# Side-chain replacements in a minibinder against a tetratricopeptide repeat protein

Target, a tetratricopeptide repeat protein or one domain of it: MAAKPLPPEIAEAFQAHTLRARTAWKAGDIAAAEADYLAAWALLPEPKLAYDRAQSMTGGLVKFFRDTHQPAKARPWLERMREAYGPADGTGHVEFMAATVDHEAGDLDAAYRGFHAQYQRFKKRPFEGEDPKYLAFYLKRASGG

Starting binder, 63 residues: MTDEELREILEILRRLRVAKSKLVSFMAKNPGSTTEESKLMLEEYYDEFSDTKRRLMFYLASR

This is the structural model for those sequences.
């Protein structure tokens, strides 16, 4: 759990890749964005999860693949995110993200079960600040519709 | 609160403090975020800060 910052020279090269990835993503070049995110990941020293940036990047890559309509590619990163965030961080964050990936994969029964577990524990809190479609989906299914 | 639970929350708070410091420092040095590069850097720092806030929210709510 005690993670450390990247060495400065690695951090600079890492950010150069993530900025190129963001630029490519905004331009609609998803393949280039993916390549630059994975190049940034490759720069991380082993063990990669010893670093703060590696841990947060696992969640970032789940979002990238989810939001570029590639949920199958998001799933390995979701497993890395589980490892990185661990049960010590209360795991609800990872499980909410998993439900959003299930939703984007069209696995709507699994998505509902995941969101329902979150709603029972936390009510609307996990949904705040997220795409409003996820809460709307949950509430419609919860009401029988 | 166990000693382990205390260590866990102190680490999450350390990460939150670091993420906030990076964001605030960047904004102070780059008022207005006028270049595209500075806007992208701001997005990254904000995303990191938001992620650590969510980790804290889930940790506290799960206790």
């Amino acid at each position: 759990m005690a993670a450390k910052p990247l060495p400065p020279e690695i951090a600079e090269a890492f950010q150069a890749h993530t900025l190129r990835a963001r630029t490519a993503w905004k331009a609609g070049d998803i393949a280039a964005a993916e390549a630059d995110y994975l190049a940034a990941w490759a720069l991380l020293p082993e063990p990669k999860l010893a670093y703060d940036r590696a841990q947060s990047m696992t969640g970032g890559l789940v979002k990238f693949f989810r939001d570029t309509h590639q949920p199958a590619k998001a799933r390995p990163w979701l497993e890395r995110m589980r490892e990185a965030y661990g049960p010590a961080d209360g795991t609800g964050h990872v499980e909410f993200m998993a439900a959003t990936v299930d939703h984007e994969a069209g696995d709507l029964d699994a998505a509902y079960r995941g969101f329902h577990a979150q709603y029972q524990r936390f009510k609307k809190r996990p949904f705040e600040g997220e795409d409003p479609k996820y809460l709307a989906f949950y509430l419609k299914r919860a009401s029988g519709g | 609160m166990t000693d382990e639970e205390l260590r866990e929350i102190l680490e999450i708070l350390r990460r939150l403090r670091v993420a906030k410091s990076k964001l605030v420092s960047f904004m102070a040095k780059n008022p207005g975020s006028t270049t595209e590069e500075s806007k992208l850097m701001l997005e990254e720092y904000y995303d990191e800060f938001s992620d650590t806030k969510r980790r804290l929210m889930f940790y506290l709510a799960s206790r």

The site spans several target helices and their neighbouring loops. The binder's second helix runs from a basic patch (target R22, K26 and R53) to a largely aromatic surface (target Y85, H93, F122 and P126), while its first helix meets the target's N-terminus, D52 and Q55. All structures and binding effects described here are computed rather than measured.

Each round alters the working design, the best so far, and is compared with it. Replaced residues always belong to the binder.

## Round 1: L40→I + F58→L

L40 rests against target K26, and F58 against target G92, H93, F122 and P126. The variant comes out far behind in the prediction, with no reliable binding pose. Leucine may fill the space around the ring poorly, although the isoleucine could also contribute.

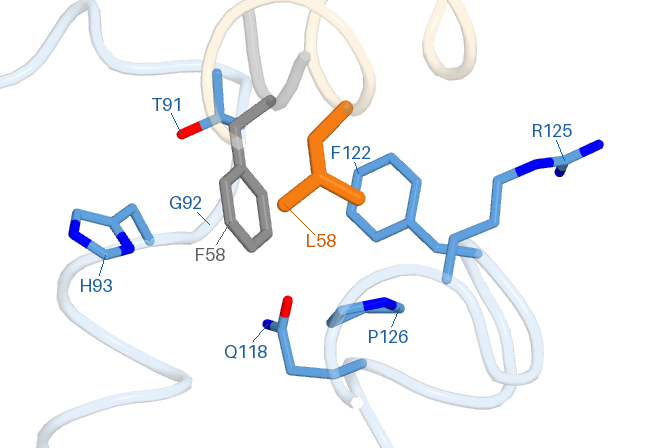
F58→L near target H93, F122 and P126, with the old side chain gray, the new one orange and target residues blue. Throughout, dashed lines are the polar contacts of just the one model drawn; only those that persist from model to model count as bonds in the text.

## Round 2: R14→F + M41→E + D47→V + R54→A

R14, D47 and R54 form salt bridges with target D52, R22 and E130 respectively, and M41 touches target Q15 and L19. The prediction puts this variant far behind and cannot place it confidently. Removing charge pairs all along the interface is a plausible cause.

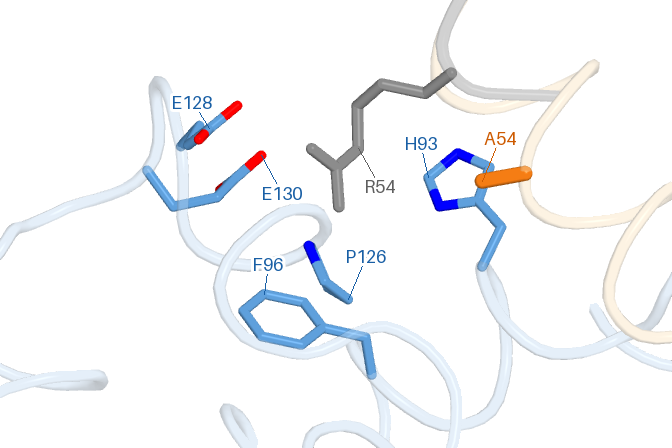
R54→A near target H93, P126 and E130, with the variant laid onto the earlier design's pose.

## Round 3: M41→K + R54→K

M41 lies against target Q15 and L19. R54 touches target H93, hydrogen-bonds to the P126 backbone and pairs with E130. The variant comes out ahead in the prediction and becomes the working design.

K41 keeps methionine's contacts, presumably through its hydrocarbon stem. K54 retains the bridge to target E130 and bonds to the backbone of both P126 and E128. Its compact amino group may suit this pocket of oxygen atoms, though either lysine could supply the gain. Binder D51 and R55 lose their links to target H93 and D89 respectively.

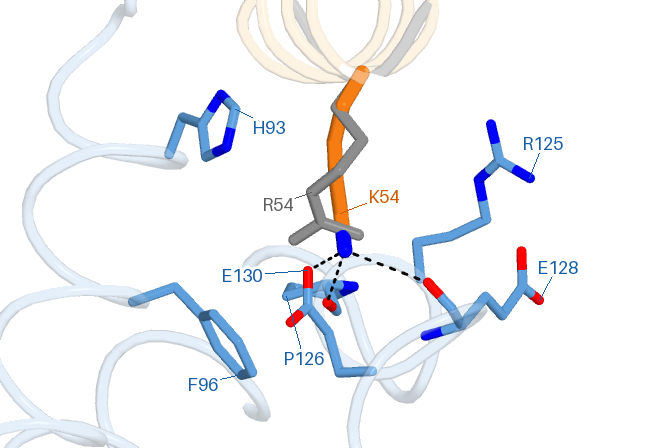
R54→K near target P126, E128 and E130.

## Round 4: E44→D + K54→L

E44 hydrogen-bonds to target Q15 and T18 and bridges R22 and R53, while K54 holds the target's E128–E130 loop. In the prediction, this pair falls behind. The shorter D44 keeps only target T18 and R22, and L54 merely rests on H93. Lost reach and lost charge probably both matter.

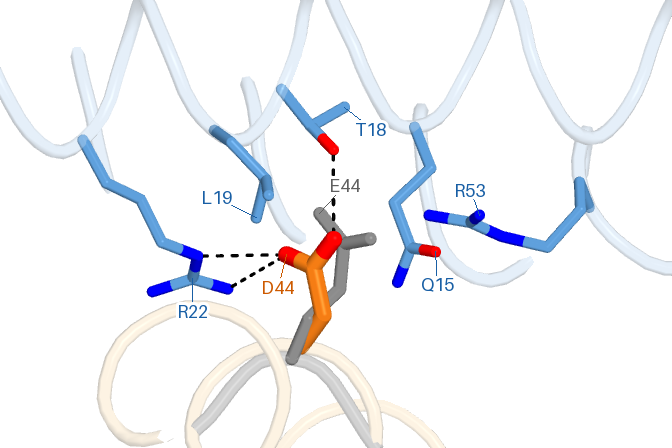
E44→D near target T18, R22 and R53.

## Round 5: E48→V + D51→T + F58→N + A61→K

E48 pairs with target R53, D51 bonds to Y85, and F58 and A61 both touch F122. The result is far behind in the prediction, without a dependable pose. Polar side chains probably sit badly against target F122, and the removed acids may add to the cost.

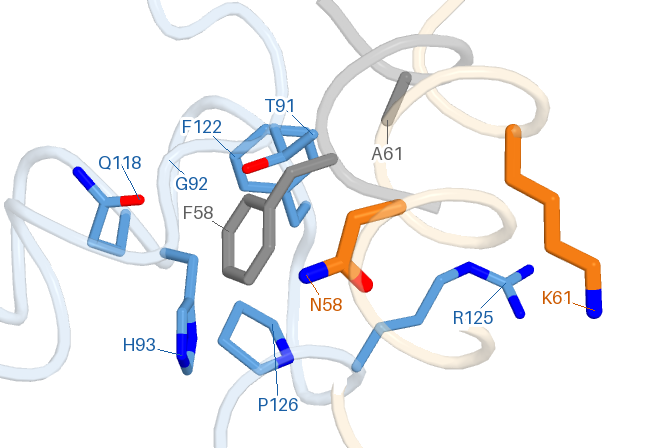
F58→N + A61→K near target H93, F122 and P126.

## Round 6: R7→K + R15→M

R7 has no lasting contact, whereas R15 bridges target D52 and hydrogen-bonds to Q55. The variant comes out level in the prediction and is not kept. K7 stays free and M15 only grazes the same partners, suggesting that the arginine's polar bonds add little net benefit.

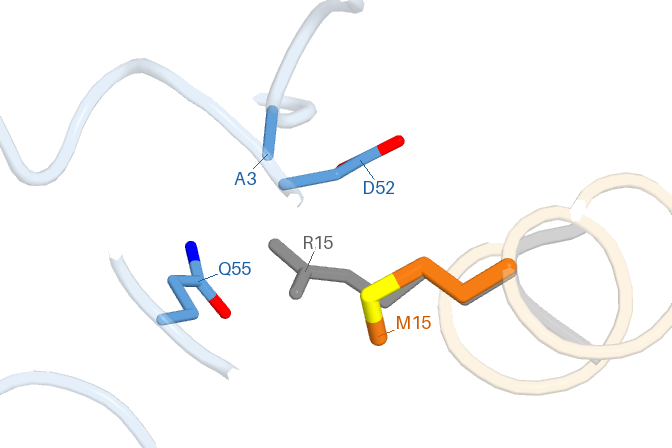
R15→M near target A3, D52 and Q55.

## Round 7: L40→A + E48→D + K54→R + F58→R

L40 touches target K26, E48 pairs with R53, K54 pairs with E130, and F58 lies among H93, F122 and P126. This combination lands far behind in the prediction, its placement uncertain. The starting binder accommodates R54, so suspicion falls more on the charge at 58 and the shortened side chains at 40 and 48.

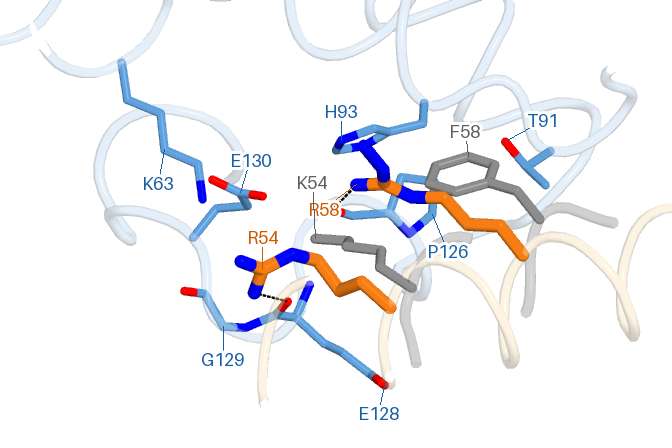
F58→R + K54→R near target H93, P126 and E130.

## Round 8: E11→Q + R14→Q + R15→H + E44→K

E11 and R14 bond to the backbone of target A3, R14 and R15 pair with D52, and E44 bridges R22 and R53. No trustworthy pose emerges, and the variant is far behind in the prediction. Lysine at 44 would face target arginines, making repulsion a likely contributor.

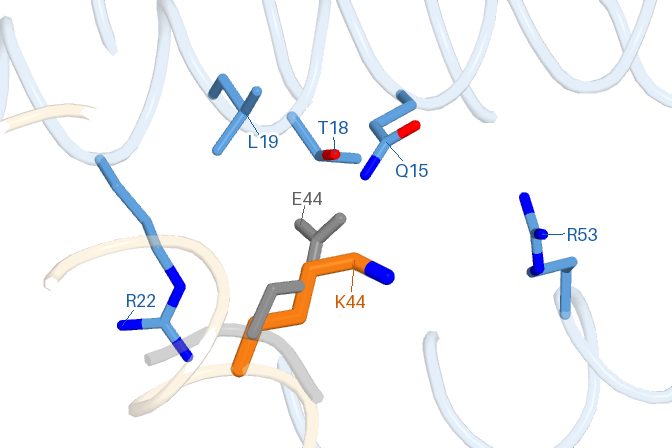
E44→K near target T18, R22 and R53.

## Round 9: E8→D + E48→F + D51→N + F58→W

E8 touches target A88, E48 pairs with R53, D51 bonds to Y85, and F58 sits against H93 and F122. The variant comes out far behind in the prediction.

D8 and N51 preserve their contacts, and W58 extends to target F96 and Q118. However, F48 gives up the salt bridge for a contact with target S56, and binder K54 loses its backbone bonds. The larger ring may gain surface by displacing its neighbour.

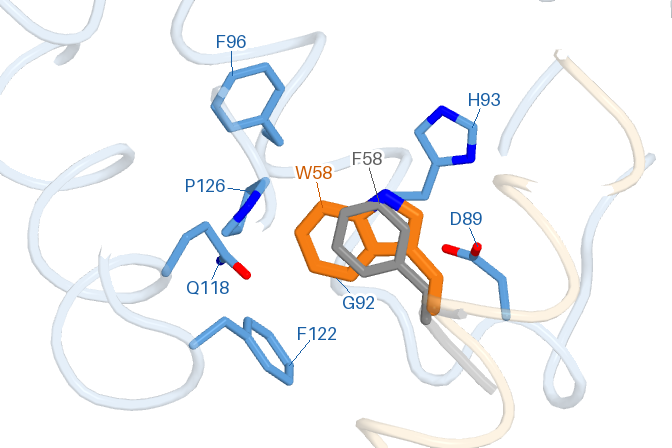
F58→W near target H93, F96, Q118 and F122.

## Round 10: K41→E + M57→Q

K41 touches target Q15 and L19, and M57 lies along R125. The prediction places the pair behind. E41 retains only target L19, while Q57 just brushes R125 and E128. Both positions may need more nonpolar surface than these residues offer.

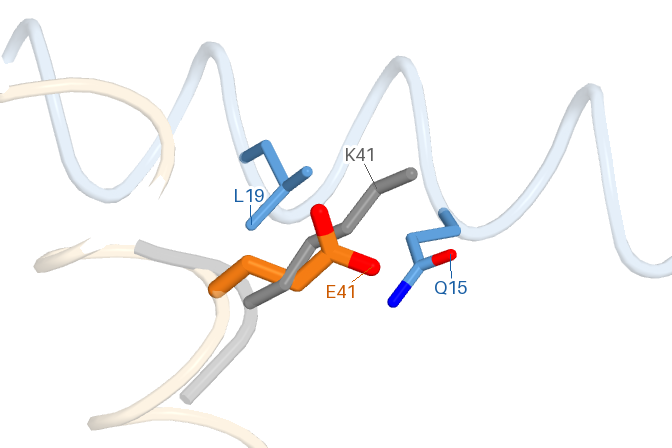
K41→E near target Q15 and L19.

## Round 11: R14→H + S62→T

R14 engages target D52 and the A3 backbone, while S62 skims G90, R121 and F122. This variant trails in the prediction. T62 settles against target F122, but H14 has no stable partner and binder R15 also loses D52. A loosened first helix may outweigh the added contact.

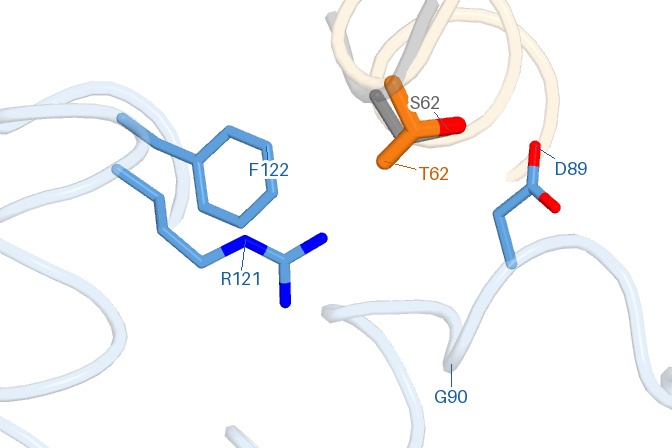
S62→T near target G90, R121 and F122.

## Round 12: R15→L + D51→V

R15 bonds to target D52 and Q55, and D51 to Y85. The prediction shows a tie, so the working design stands. Both new residues make only faint contact, and binder R14 loses its bridge to target D52, while binder F58 gains target F96. These polar bonds appear dispensable, or their loss is offset.

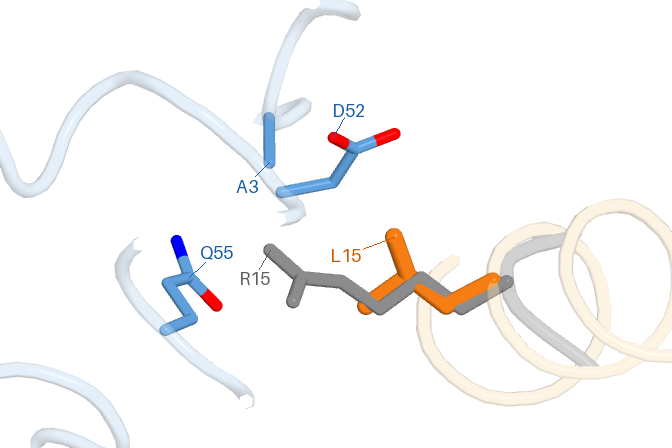
R15→L near target A3, D52 and Q55.

## Round 13: E44→Q + R63→I

E44 links target Q15, T18, R22 and R53, while the terminal R63 has no persistent partner. The variant comes out behind in the prediction. Q44 bonds to target T18 and touches L19 but forms no salt bridge. Since I63 remains free and glutamine matches glutamate in size, the missing charge is the likeliest explanation.

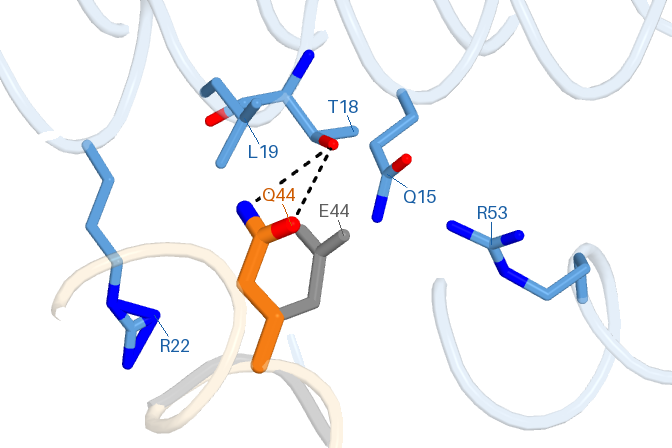
E44→Q near target T18, L19 and R22.

## Round 14: R14→H + E44→S + D47→E + D51→E

R14 pairs with target D52, E44 and D47 share R22, and D51 bonds to Y85. The set finishes far behind in the prediction, with no credible pose. Serine cannot reproduce the bridges of E44, and lengthening nearby acids apparently does not compensate.

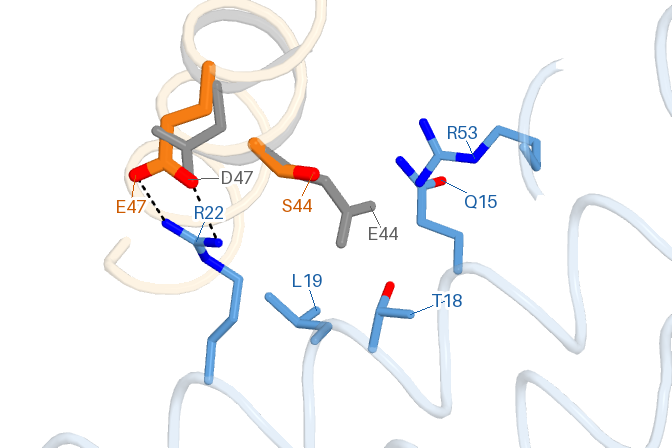
E44→S + D47→E near target R22 and R53.

## Round 15: E11→K + R55→V

E11 touches target A2 and bonds to the A3 backbone, close to the like-charged D52. R55 bonds to target Q55 and leans on Y85. Together the replacements come out behind in the prediction. K11 only skims target M1 and A2, and V55 touches Y85 and H93. Lost hydrogen bonds may cost more than relief from repulsion returns.

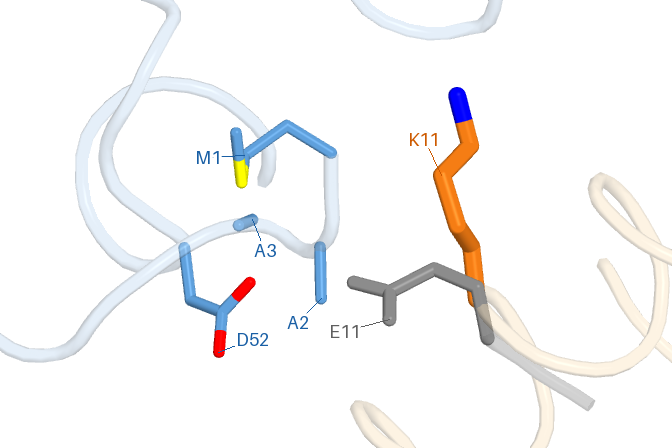
E11→K near target M1, A2, A3 and D52.

## Round 16: E8→K + R15→E + E44→P + R55→S

E8 touches target A88, R15 pairs with D52, E44 bridges R22 and R53, and R55 rests on Y85. The prediction leaves this variant far behind. K8 and S55 make marginal contact, E15 makes none that lasts, and binder E11 releases the target's N-terminus. P44 touches target R22 without a charge and may also distort the binder helix.

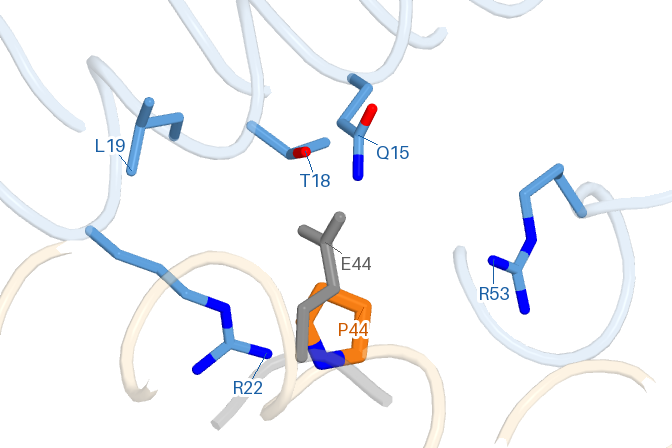
E44→P near target T18, R22 and R53.

## Round 17: E8→T + E11→N + R15→M + M57→W

E8 touches target A88, and E11 holds A2 and A3 near D52. R15 bonds to target D52 and Q55, and M57 lies along R125. This variant comes out ahead in the prediction and becomes the working design.

T8 touches target D89, and M15 rests against A3 and D52. N11 keeps the backbone bond without the repulsion, while W57 spreads across target F122, R125 and P126. Binder D51 and R55 gain bridges to target K63 and D89 respectively, as binder R14 and E48 lose theirs. The broad tryptophan ring and neutral asparagine are plausible sources of the gain, but neither is tested alone.

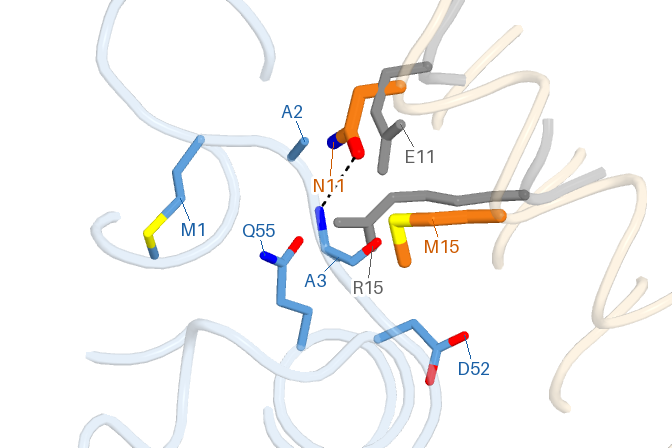
E11→N + R15→M near target A2, A3 and D52.

## Round 18: R14→W + M15→N + E43→Y + Y45→Q

R14 now only grazes target A2 and A3, and M15 touches A3 and D52. E43 bridges target R22 and K26, and Y45 bonds to Q15. The variant drops far behind in the prediction and has no convincing pose. Removing an acid from the basic patch may contribute, as may crowding by tryptophan.

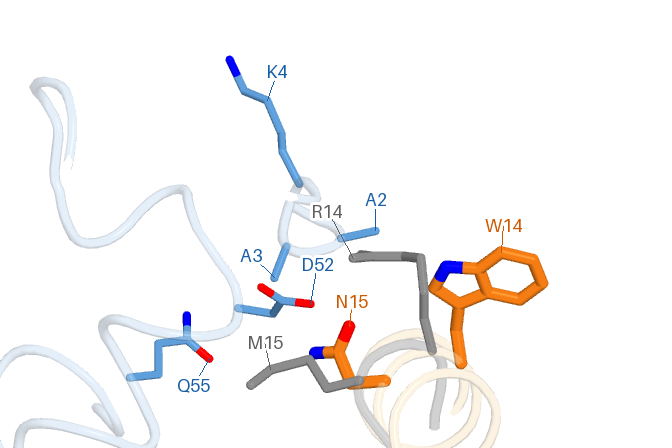
M15→N + R14→W near target A2, A3 and D52.

## Round 19: N11→Y + E37→K + K54→E + R63→E

N11 bonds to the backbone of target A3, and K54 holds P126, E128 and E130. E37 and R63 lightly touch target L19 and A88 respectively. The outcome is far behind in the prediction, with the pose unresolved. E54 would face target E130 and backbone oxygens, probably turning attraction into repulsion.

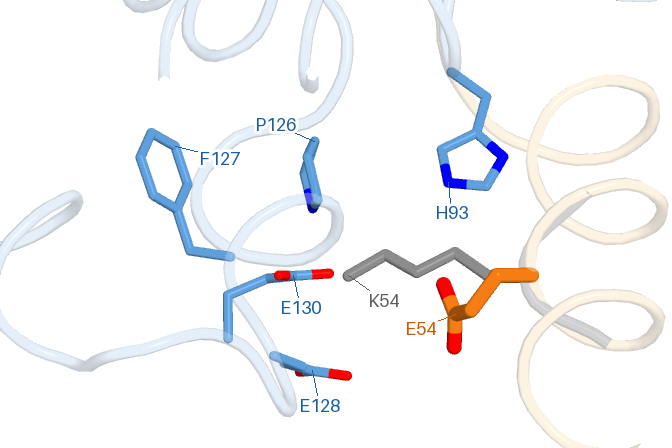
K54→E near target P126, E128 and E130, with the variant laid onto the earlier design's pose.

## The final design and the target's preferences

The best design is that of round 17, carrying E8→T + E11→N + R15→M + M41→K + R54→K + M57→W. It comes out far ahead of the start in the prediction, with a confidently modelled interface.

Final binder: MTDEELRTILNILRMLRVAKSKLVSFMAKNPGSTTEESKLKLEEYYDEFSDTKKRLWFYLASR

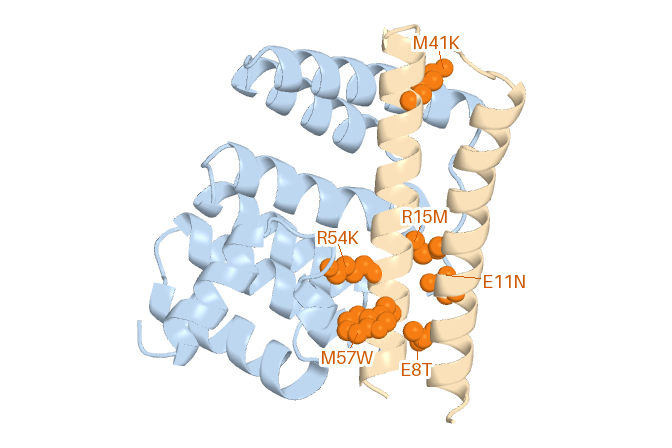
The whole final complex, with the target pale blue, the binder pale orange and side chains that differ from the start as orange spheres.

Because every round combines replacements, preferences at single positions remain inferences. Against the target's R22, K26 and R53, the predictions favor acids at binder positions 43, 44 and 47. Glutamate at 44 has the clearest support, since every variant that shortens, neutralizes or reverses it falls behind. Nearby, lysine at 41 offers a long stem to target Q15 and L19.

At the other end of the second helix, the predictions favor lysine at 54 for target E130 and the adjacent backbone, tryptophan at 57 across target F122, R125 and P126, and phenylalanine at 58 against target H93 and F122. On the first helix, they favor a neutral hydrogen-bonding residue at 11, while 15 tolerates methionine or leucine. Binder position 51 also appears able to do without its acid.

The changes to avoid, on these predictions, are a positive charge at 44, an acidic or nonpolar residue at 54, and smaller, larger or polar substitutes for F58. Variants replacing R14 also consistently trail, although its salt bridge is absent from the final model.